Scientist: The target is an Actinomycetota PilT domain protein: MRLLLDTHVVLWQLSGQRQLGDGARAAIAAAEELAFSVVSYAEIGVKAGVGKLTVPDDLDTHVANAGIRMLGLSAAHGLAVAKLPLHHRDPFDRLLIAQAREEGYTLLSADRRVRAYDVPVLDPLT

The starting minibinder is: SEEEWVTIFVSMYIWTSAYAEEIGDDELWKKNQKDFLRIANKYAKNGSYDENDEDFVEMYNAYLEAVKALQ

This is the structural model for those sequences.
Amino acid sequence: MRLLLDTHVVLWQLSGQRQLGDGARAAIAAAEELAFSVVSYAEIGVKAGVGKLTVPDDLDTHVANAGIRMLGLSAAHGLAVAKLPLHHRDPFDRLLIAQAREEGYTLLSADRRVRAYDVPVLDPLT
Amino acid sequence: SEEEWVTIFVSMYIWTSAYAEEIGDDELWKKNQKDFLRIANKYAKNGSYDENDEDFVEMYNAYLEAVKALQ
């Protein structure tokens, strides 16, 4: 299984604010590939700039040490987001969904609104 | 370049979406999605973007206004 970790999953790994569920931890341990998107870095940067979160000091080090692949944006991802059904408005989530569909990832996300899309989703809390 | 296109497109997409949400204007958000689809289809067809294209210019100006309004 190739997993794309949403922004909050990685932040929870760093902060310990929430524990990942046993099923999610097993899926991460068994994954063929773990990915974290530059979209999530953009989300962190934007939200930190408006005071909605604090940037973790060791985010890059954690991602590298956890064996998480950094997933870049391509034109195909931009085209895909423009074609998504209008179920969910969060632009960061929509970009992650587009990337997961285009690249063949299962998205690890707690947001129930993501499940309206034709993309495999695992709950990080179970 | 493709990298320039992706950076500009995603920036416009993020900021105009954030602005429509901030002012609670669902119809603006829906209109913007249609505009983004046209912009993306033009890029896919042409293999490049035209910075003077009317759809692109309109959305780029909307993006600049969104950044100004949300800062």

Where do they meet?

Colleague: The structures and outcomes here are all computed predictions, not assay results. Binder helix 1 lies along a largely nonpolar target surface that includes L73, A75, V81, P91, F92 and L95. Helix 2 meets the target's L79 and A82 and its loop residues L86 and R89.

Scientist: Does the binder's E2H variant lose affinity for the target?

Colleague: Yes, predicted affinity falls. In helix 1, E2 rests on target A75 and hydrogen-bonds to its backbone. Histidine may be unable to replace that bond, but the design has no reliable pose to confirm it.

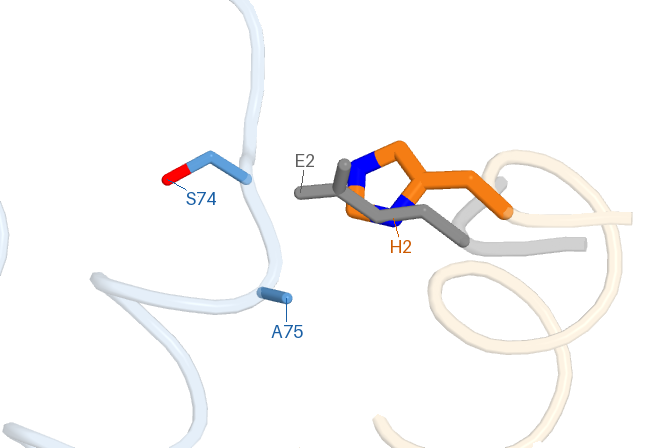
E2H beside target S74 and A75, with the old side chain gray, the new one orange and target residues blue. Only one of the repeated predictions is pictured each time, with dashes for its possible hydrogen bonds; a bond that most other predictions lack is treated as absent in the text.

Scientist: Should I expect S17R+A40Y to leave binding intact, or change it?

Colleague: Expect a large change for the worse. Binder S17 sits against target P91, and binder A40 against target L79. The new placement is uncertain, though either bulky replacement could crowd a spot suited to a small residue.

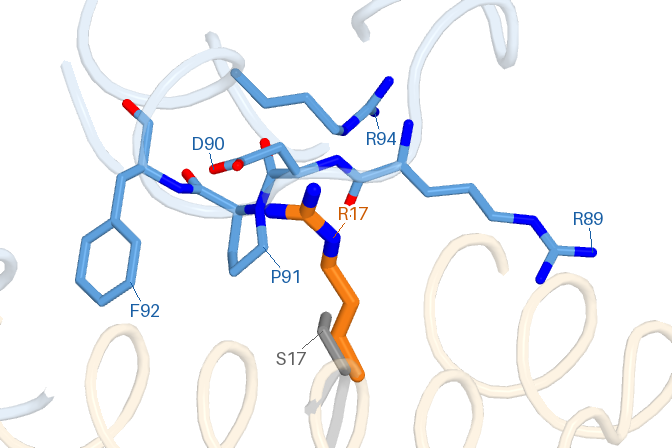
S17R laid onto the earlier design's pose, near target R89, P91 and F92.

Scientist: What would you anticipate from A44E?

Colleague: A large improvement in predicted binding. Alanine at this helix 2 position touches target L79, whereas glutamate reaches target K83 and forms a salt bridge. Pairing those opposite charges probably explains the gain, and this becomes the running best.

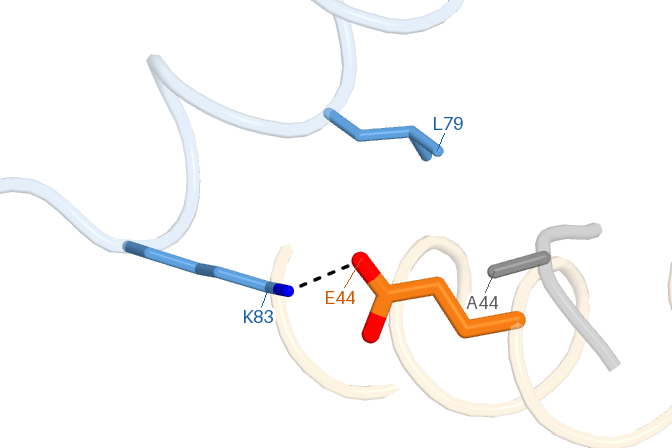
A44E with target L79 and K83.

Scientist: How does adding A18L+K30L+F36L affect recognition of the target?

Colleague: Predicted recognition suffers. Binder L18 reaches target P91 and F92, where alanine has no steady contact. Binder L36 sits more firmly on target A82, while position 30 grazes target L86 instead of R89. Binder E21 and W29 also gain polar bonds to target R89. These contacts don't explain the decline, and only A44E carries forward.

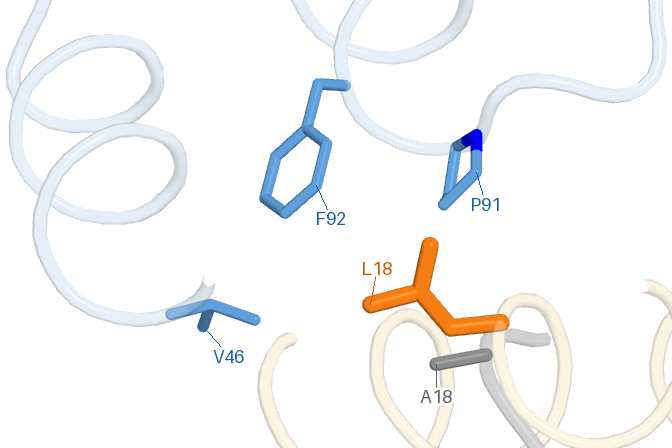
A18L near target V46, P91 and F92.

Scientist: Pick the word for binding with Y13L+K30L+F36L: stronger or weaker?

Colleague: Much stronger, as modelled. In helix 1, Y13 touches target V81 and P91 and hydrogen-bonds to R94; leucine instead nestles against target V81 and L95, plausibly a better nonpolar fit. Binder L30 and L36 only brush the target. Binder W5 gains target G78 and L79, and binder F9 gains target A82, while binder A40 loosens from L79. No change can take sole credit, and all three join the running best.

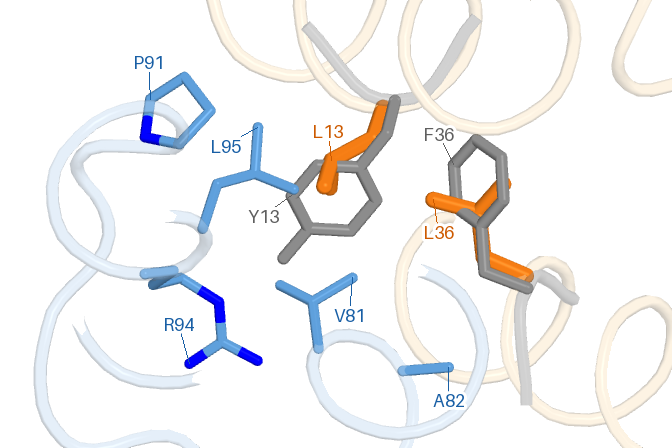
Y13L+F36L with target V81, A82, P91, R94 and L95.

Scientist: Does S17T cost affinity?

Colleague: Yes, the predicted loss is large. Threonine touches target P91 just as serine does, but binder E2 loses its hydrogen bond to target A75. The extra methyl may nudge helix 1 enough to disturb that distant contact.

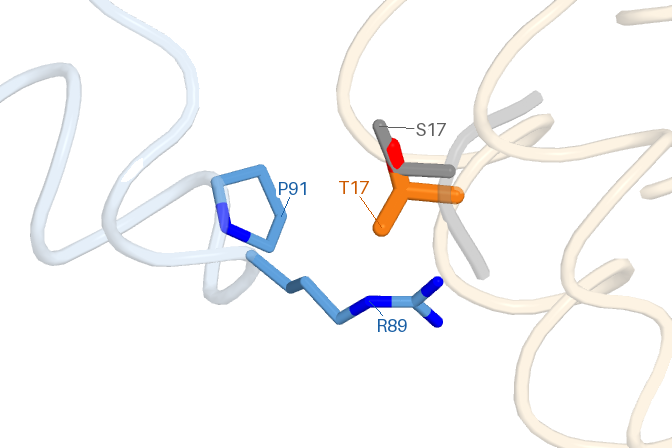
S17T beside target R89 and P91.

Scientist: Would L13M+E21W leave binding intact?

Colleague: No, it is predicted to become far worse. Methionine at binder position 13 keeps target V81 but loses L95, and position 21 has no steady contact before or after. Binder E2 again loses its hydrogen bond. Poorer packing may contribute, though the changes aren't separated.

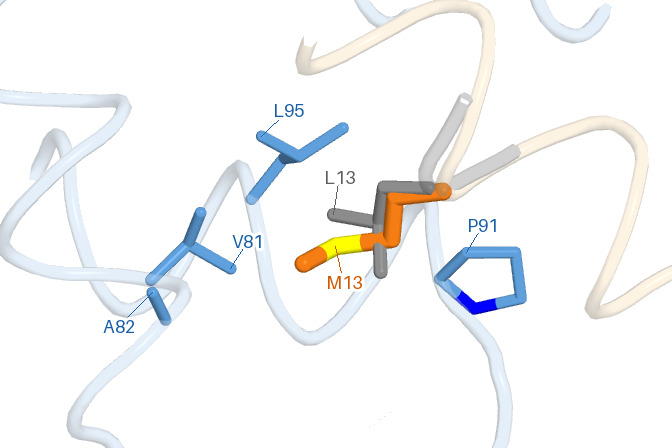
L13M among target V81, A82, P91 and L95.

Scientist: What outcome would you expect from W5F+L13Y+W29Y?

Colleague: A steep decline in predicted binding. In the running best, binder W5 covers target A75, G78 and L79, binder L13 meets target V81 and L95, and binder W29 lies on target L86 and R89. No dependable pose emerges for this design. Shrinking both tryptophans while enlarging position 13 may spoil the fit.

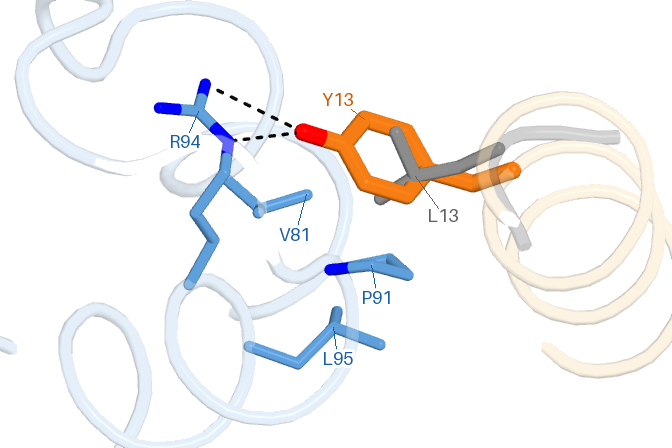
L13Y with target V81, P91, R94 and L95.

Scientist: Help me understand what E2D+A18L does to recognition.

Colleague: Recognition improves in the prediction. The shorter D2 still touches target A75, without the backbone hydrogen bond. Binder L18 adds nonpolar contact with target P91 and F92, while binder L13 gains target P91 and binder W15 gains target V46. The broader packing plausibly outweighs the lost bond, although A18L also appears in an earlier design that fares worse. Both changes enter the running best.

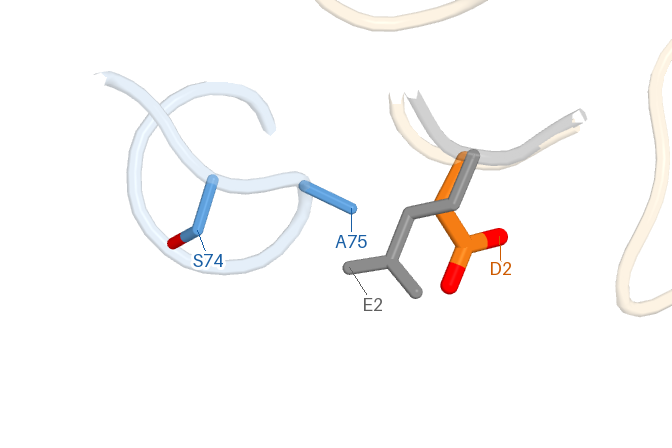
E2D beside target S74 and A75.

Scientist: Is binding stronger or weaker with I14Y+D26Q+A40V?

Colleague: Far weaker, by prediction. Binder I14 fits against target F92 and L95, binder D26 meets target R89, and binder A40 skims target L79 and A82. The new contacts can't be trusted. Crowding by tyrosine or losing the negative charge near arginine could each contribute.

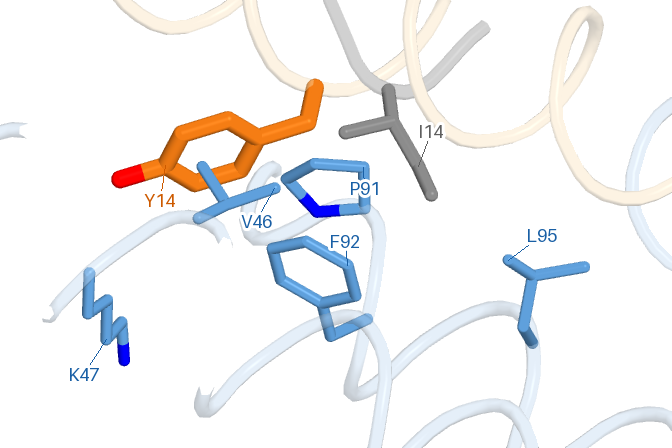
I14Y near target V46, K47, F92 and L95.

Scientist: Does W5F+W15F+M59I lose affinity?

Colleague: Yes, computed affinity drops. Binder F5 keeps target L79 but gives up A75 and G78, while binder Y43 gains contact with L79. Binder F15 still meets target V46, and position 59, in helix 3, has no steady contact either way. The smaller ring at position 5 is a plausible cause, though it isn't isolated.

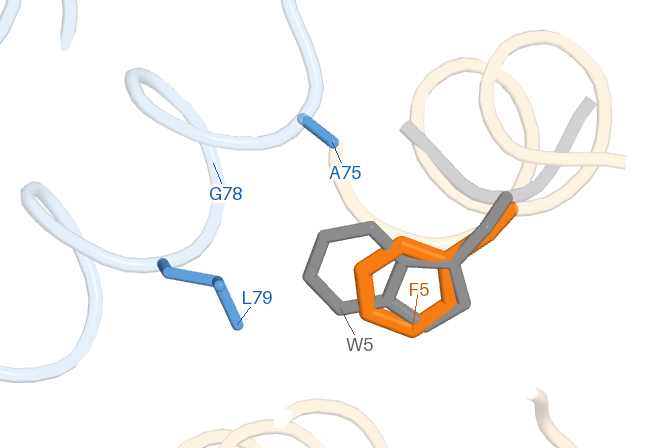
W5F with target A75, G78 and L79.

Scientist: Should D2I+F9N+Y43L preserve binding or alter it?

Colleague: Alter it for the worse, the prediction says. Binder F9 lies over target G78 and A82, whose small size leaves room for a ring; the polar asparagine finds no lasting contact. Binder I2 keeps target A75, and position 43 stays marginal. Binder W5, L13 and L37 lose some packing, apparently outweighing gains at W29 and L36.

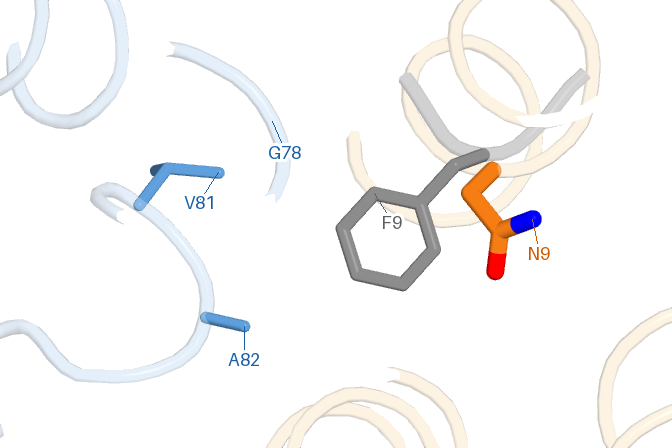
F9N near target G78, V81 and A82.

Scientist: What do you anticipate for I14E?

Colleague: A decline in modelled binding. Glutamate still lies against target F92 and L95, but binder L13 loses its contact with L95. Putting a charge against those nonpolar residues probably carries a cost for shedding water that isoleucine avoids.

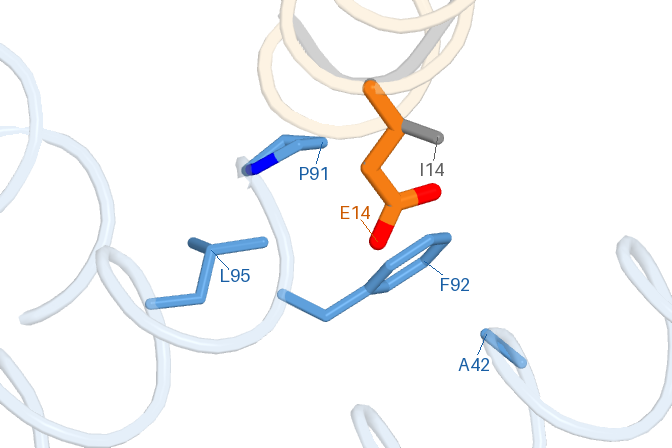
I14E among target A42, P91, F92 and L95.

Scientist: How does recognition respond to F9I+D26Y+W29Q?

Colleague: It is predicted to suffer greatly. The binder gives up F9's ring over target G78 and A82, along with D26 and W29, which both meet target R89. Its position is unresolved, so I can only infer that disturbing both patches removes too much support.

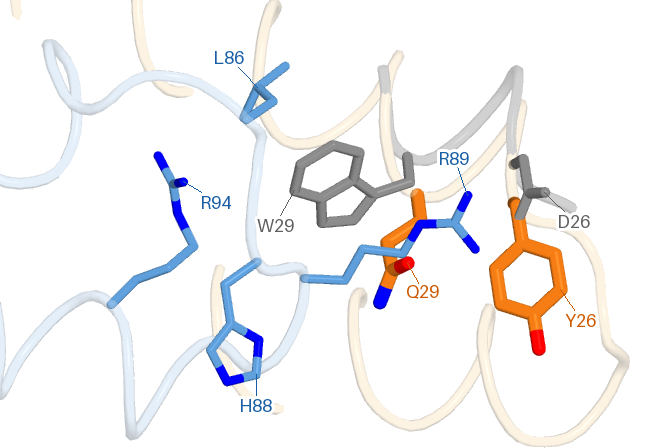
W29Q+D26Y beside target L86, H88, R89 and R94.

Scientist: Stronger or weaker for W29S+L37F?

Colleague: Much weaker in the prediction. On helix 2, W29 covers target L86 and R89, and L37 meets target A82 and K83. There is no convincing pose afterward. Serine probably cannot cover the loop as tryptophan does, and phenylalanine may fit poorly too.

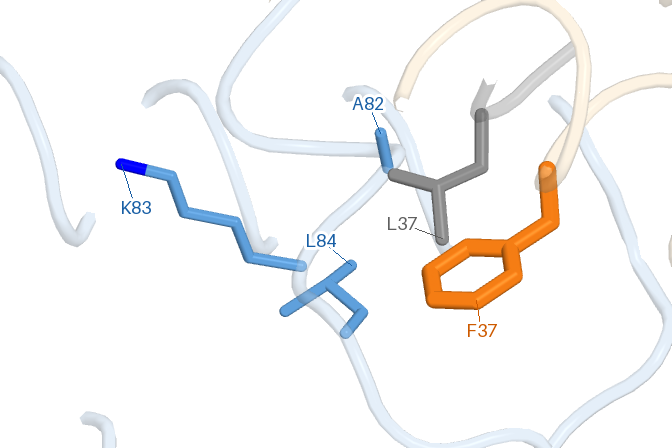
L37F near target A82, K83 and L84.

Scientist: Is affinity lost with L36P?

Colleague: Yes, predicted affinity falls sharply. Binder L36 only grazes target A82, yet the proline design can't be placed reliably. Proline lacks the backbone hydrogen that helical bonding needs, so it probably distorts helix 2.

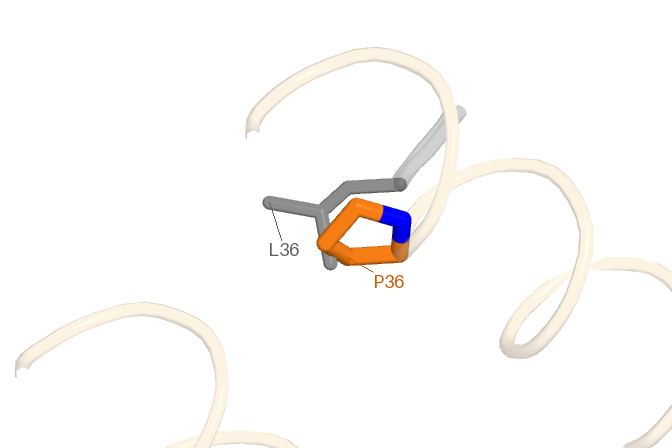
L36P, with no target residue close enough to be drawn.

Scientist: Will L13V+L18M leave binding intact, or change it?

Colleague: Leave it about intact, as modelled. Binder L13 contacts target V81, P91 and L95, whereas valine just brushes P91. Binder M18 keeps target F92 and trades P91 for V46, and binder Y43 gains target A75. Gains may offset losses, and the running best keeps both leucines.

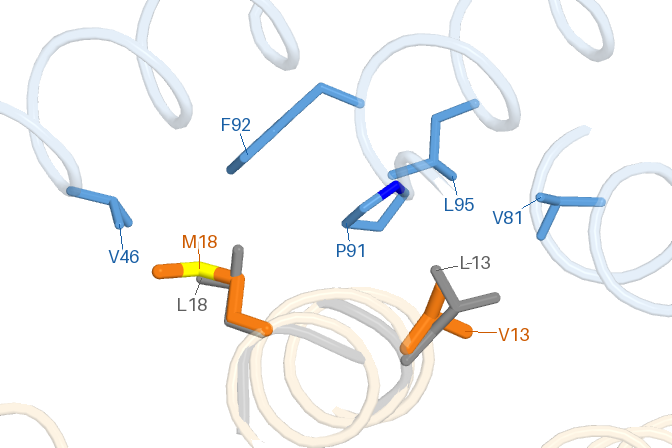
L13V+L18M with target V46, V81, P91, F92 and L95.

Scientist: What outcome would you anticipate with F9I+L37H?

Colleague: A decline in predicted binding. Binder I9 hardly reaches target G78 and loses A82, while binder H37 keeps target K83 but also loses A82. Binder L18 slips off target F92. Uncovering nonpolar surface seems a likely cost, though neither change is isolated.

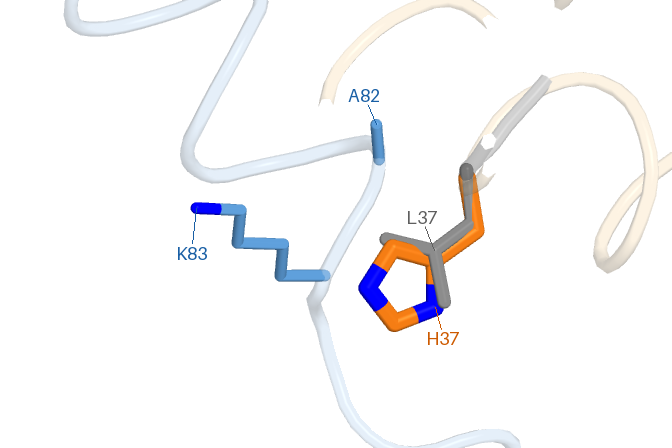
L37H beside target A82 and K83.

Scientist: Which design is best overall?

Colleague: The one carrying E2D+Y13L+A18L+K30L+F36L+A44E. It has a confidently modelled interface and far better predicted binding than the start: SDEEWVTIFVSMLIWTSLYAEEIGDDELWLKNQKDLLRIANKYEKNGSYDENDEDFVEMYNAYLEAVKALQ

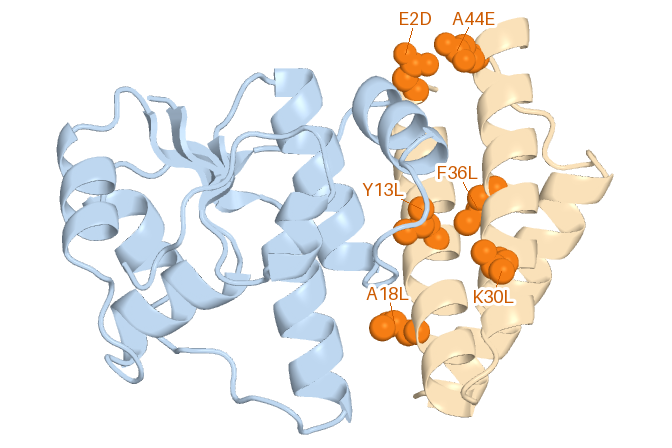
The whole final complex, with the target pale blue, the binder pale orange and side chains that differ from the start as orange spheres.

Scientist: So what does this target want from a binder?

Colleague: The predictions favor a nonpolar face on helix 1. Aromatic W5 and F9 cover the target helix around G78, V6 and V10 meet target L73, and aliphatic L13, I14 and L18 fit the target patch of V81, P91, F92 and L95. Valine at 13 with methionine at 18 is tolerated, while position 17 does best as a small serine.

On helix 2, they favor W29 against the target's L86 and R89, L37 against target A82 and K83, and glutamate at 44 to pair with target K83. That glutamate is the only gain traced to a single change; most other preferences are inferred from combinations.

They argue against histidine at binder position 2, a negative charge at 14, extra bulk at 17, proline within helix 2, and smaller replacements for the aromatic residues at 5, 9 and 29.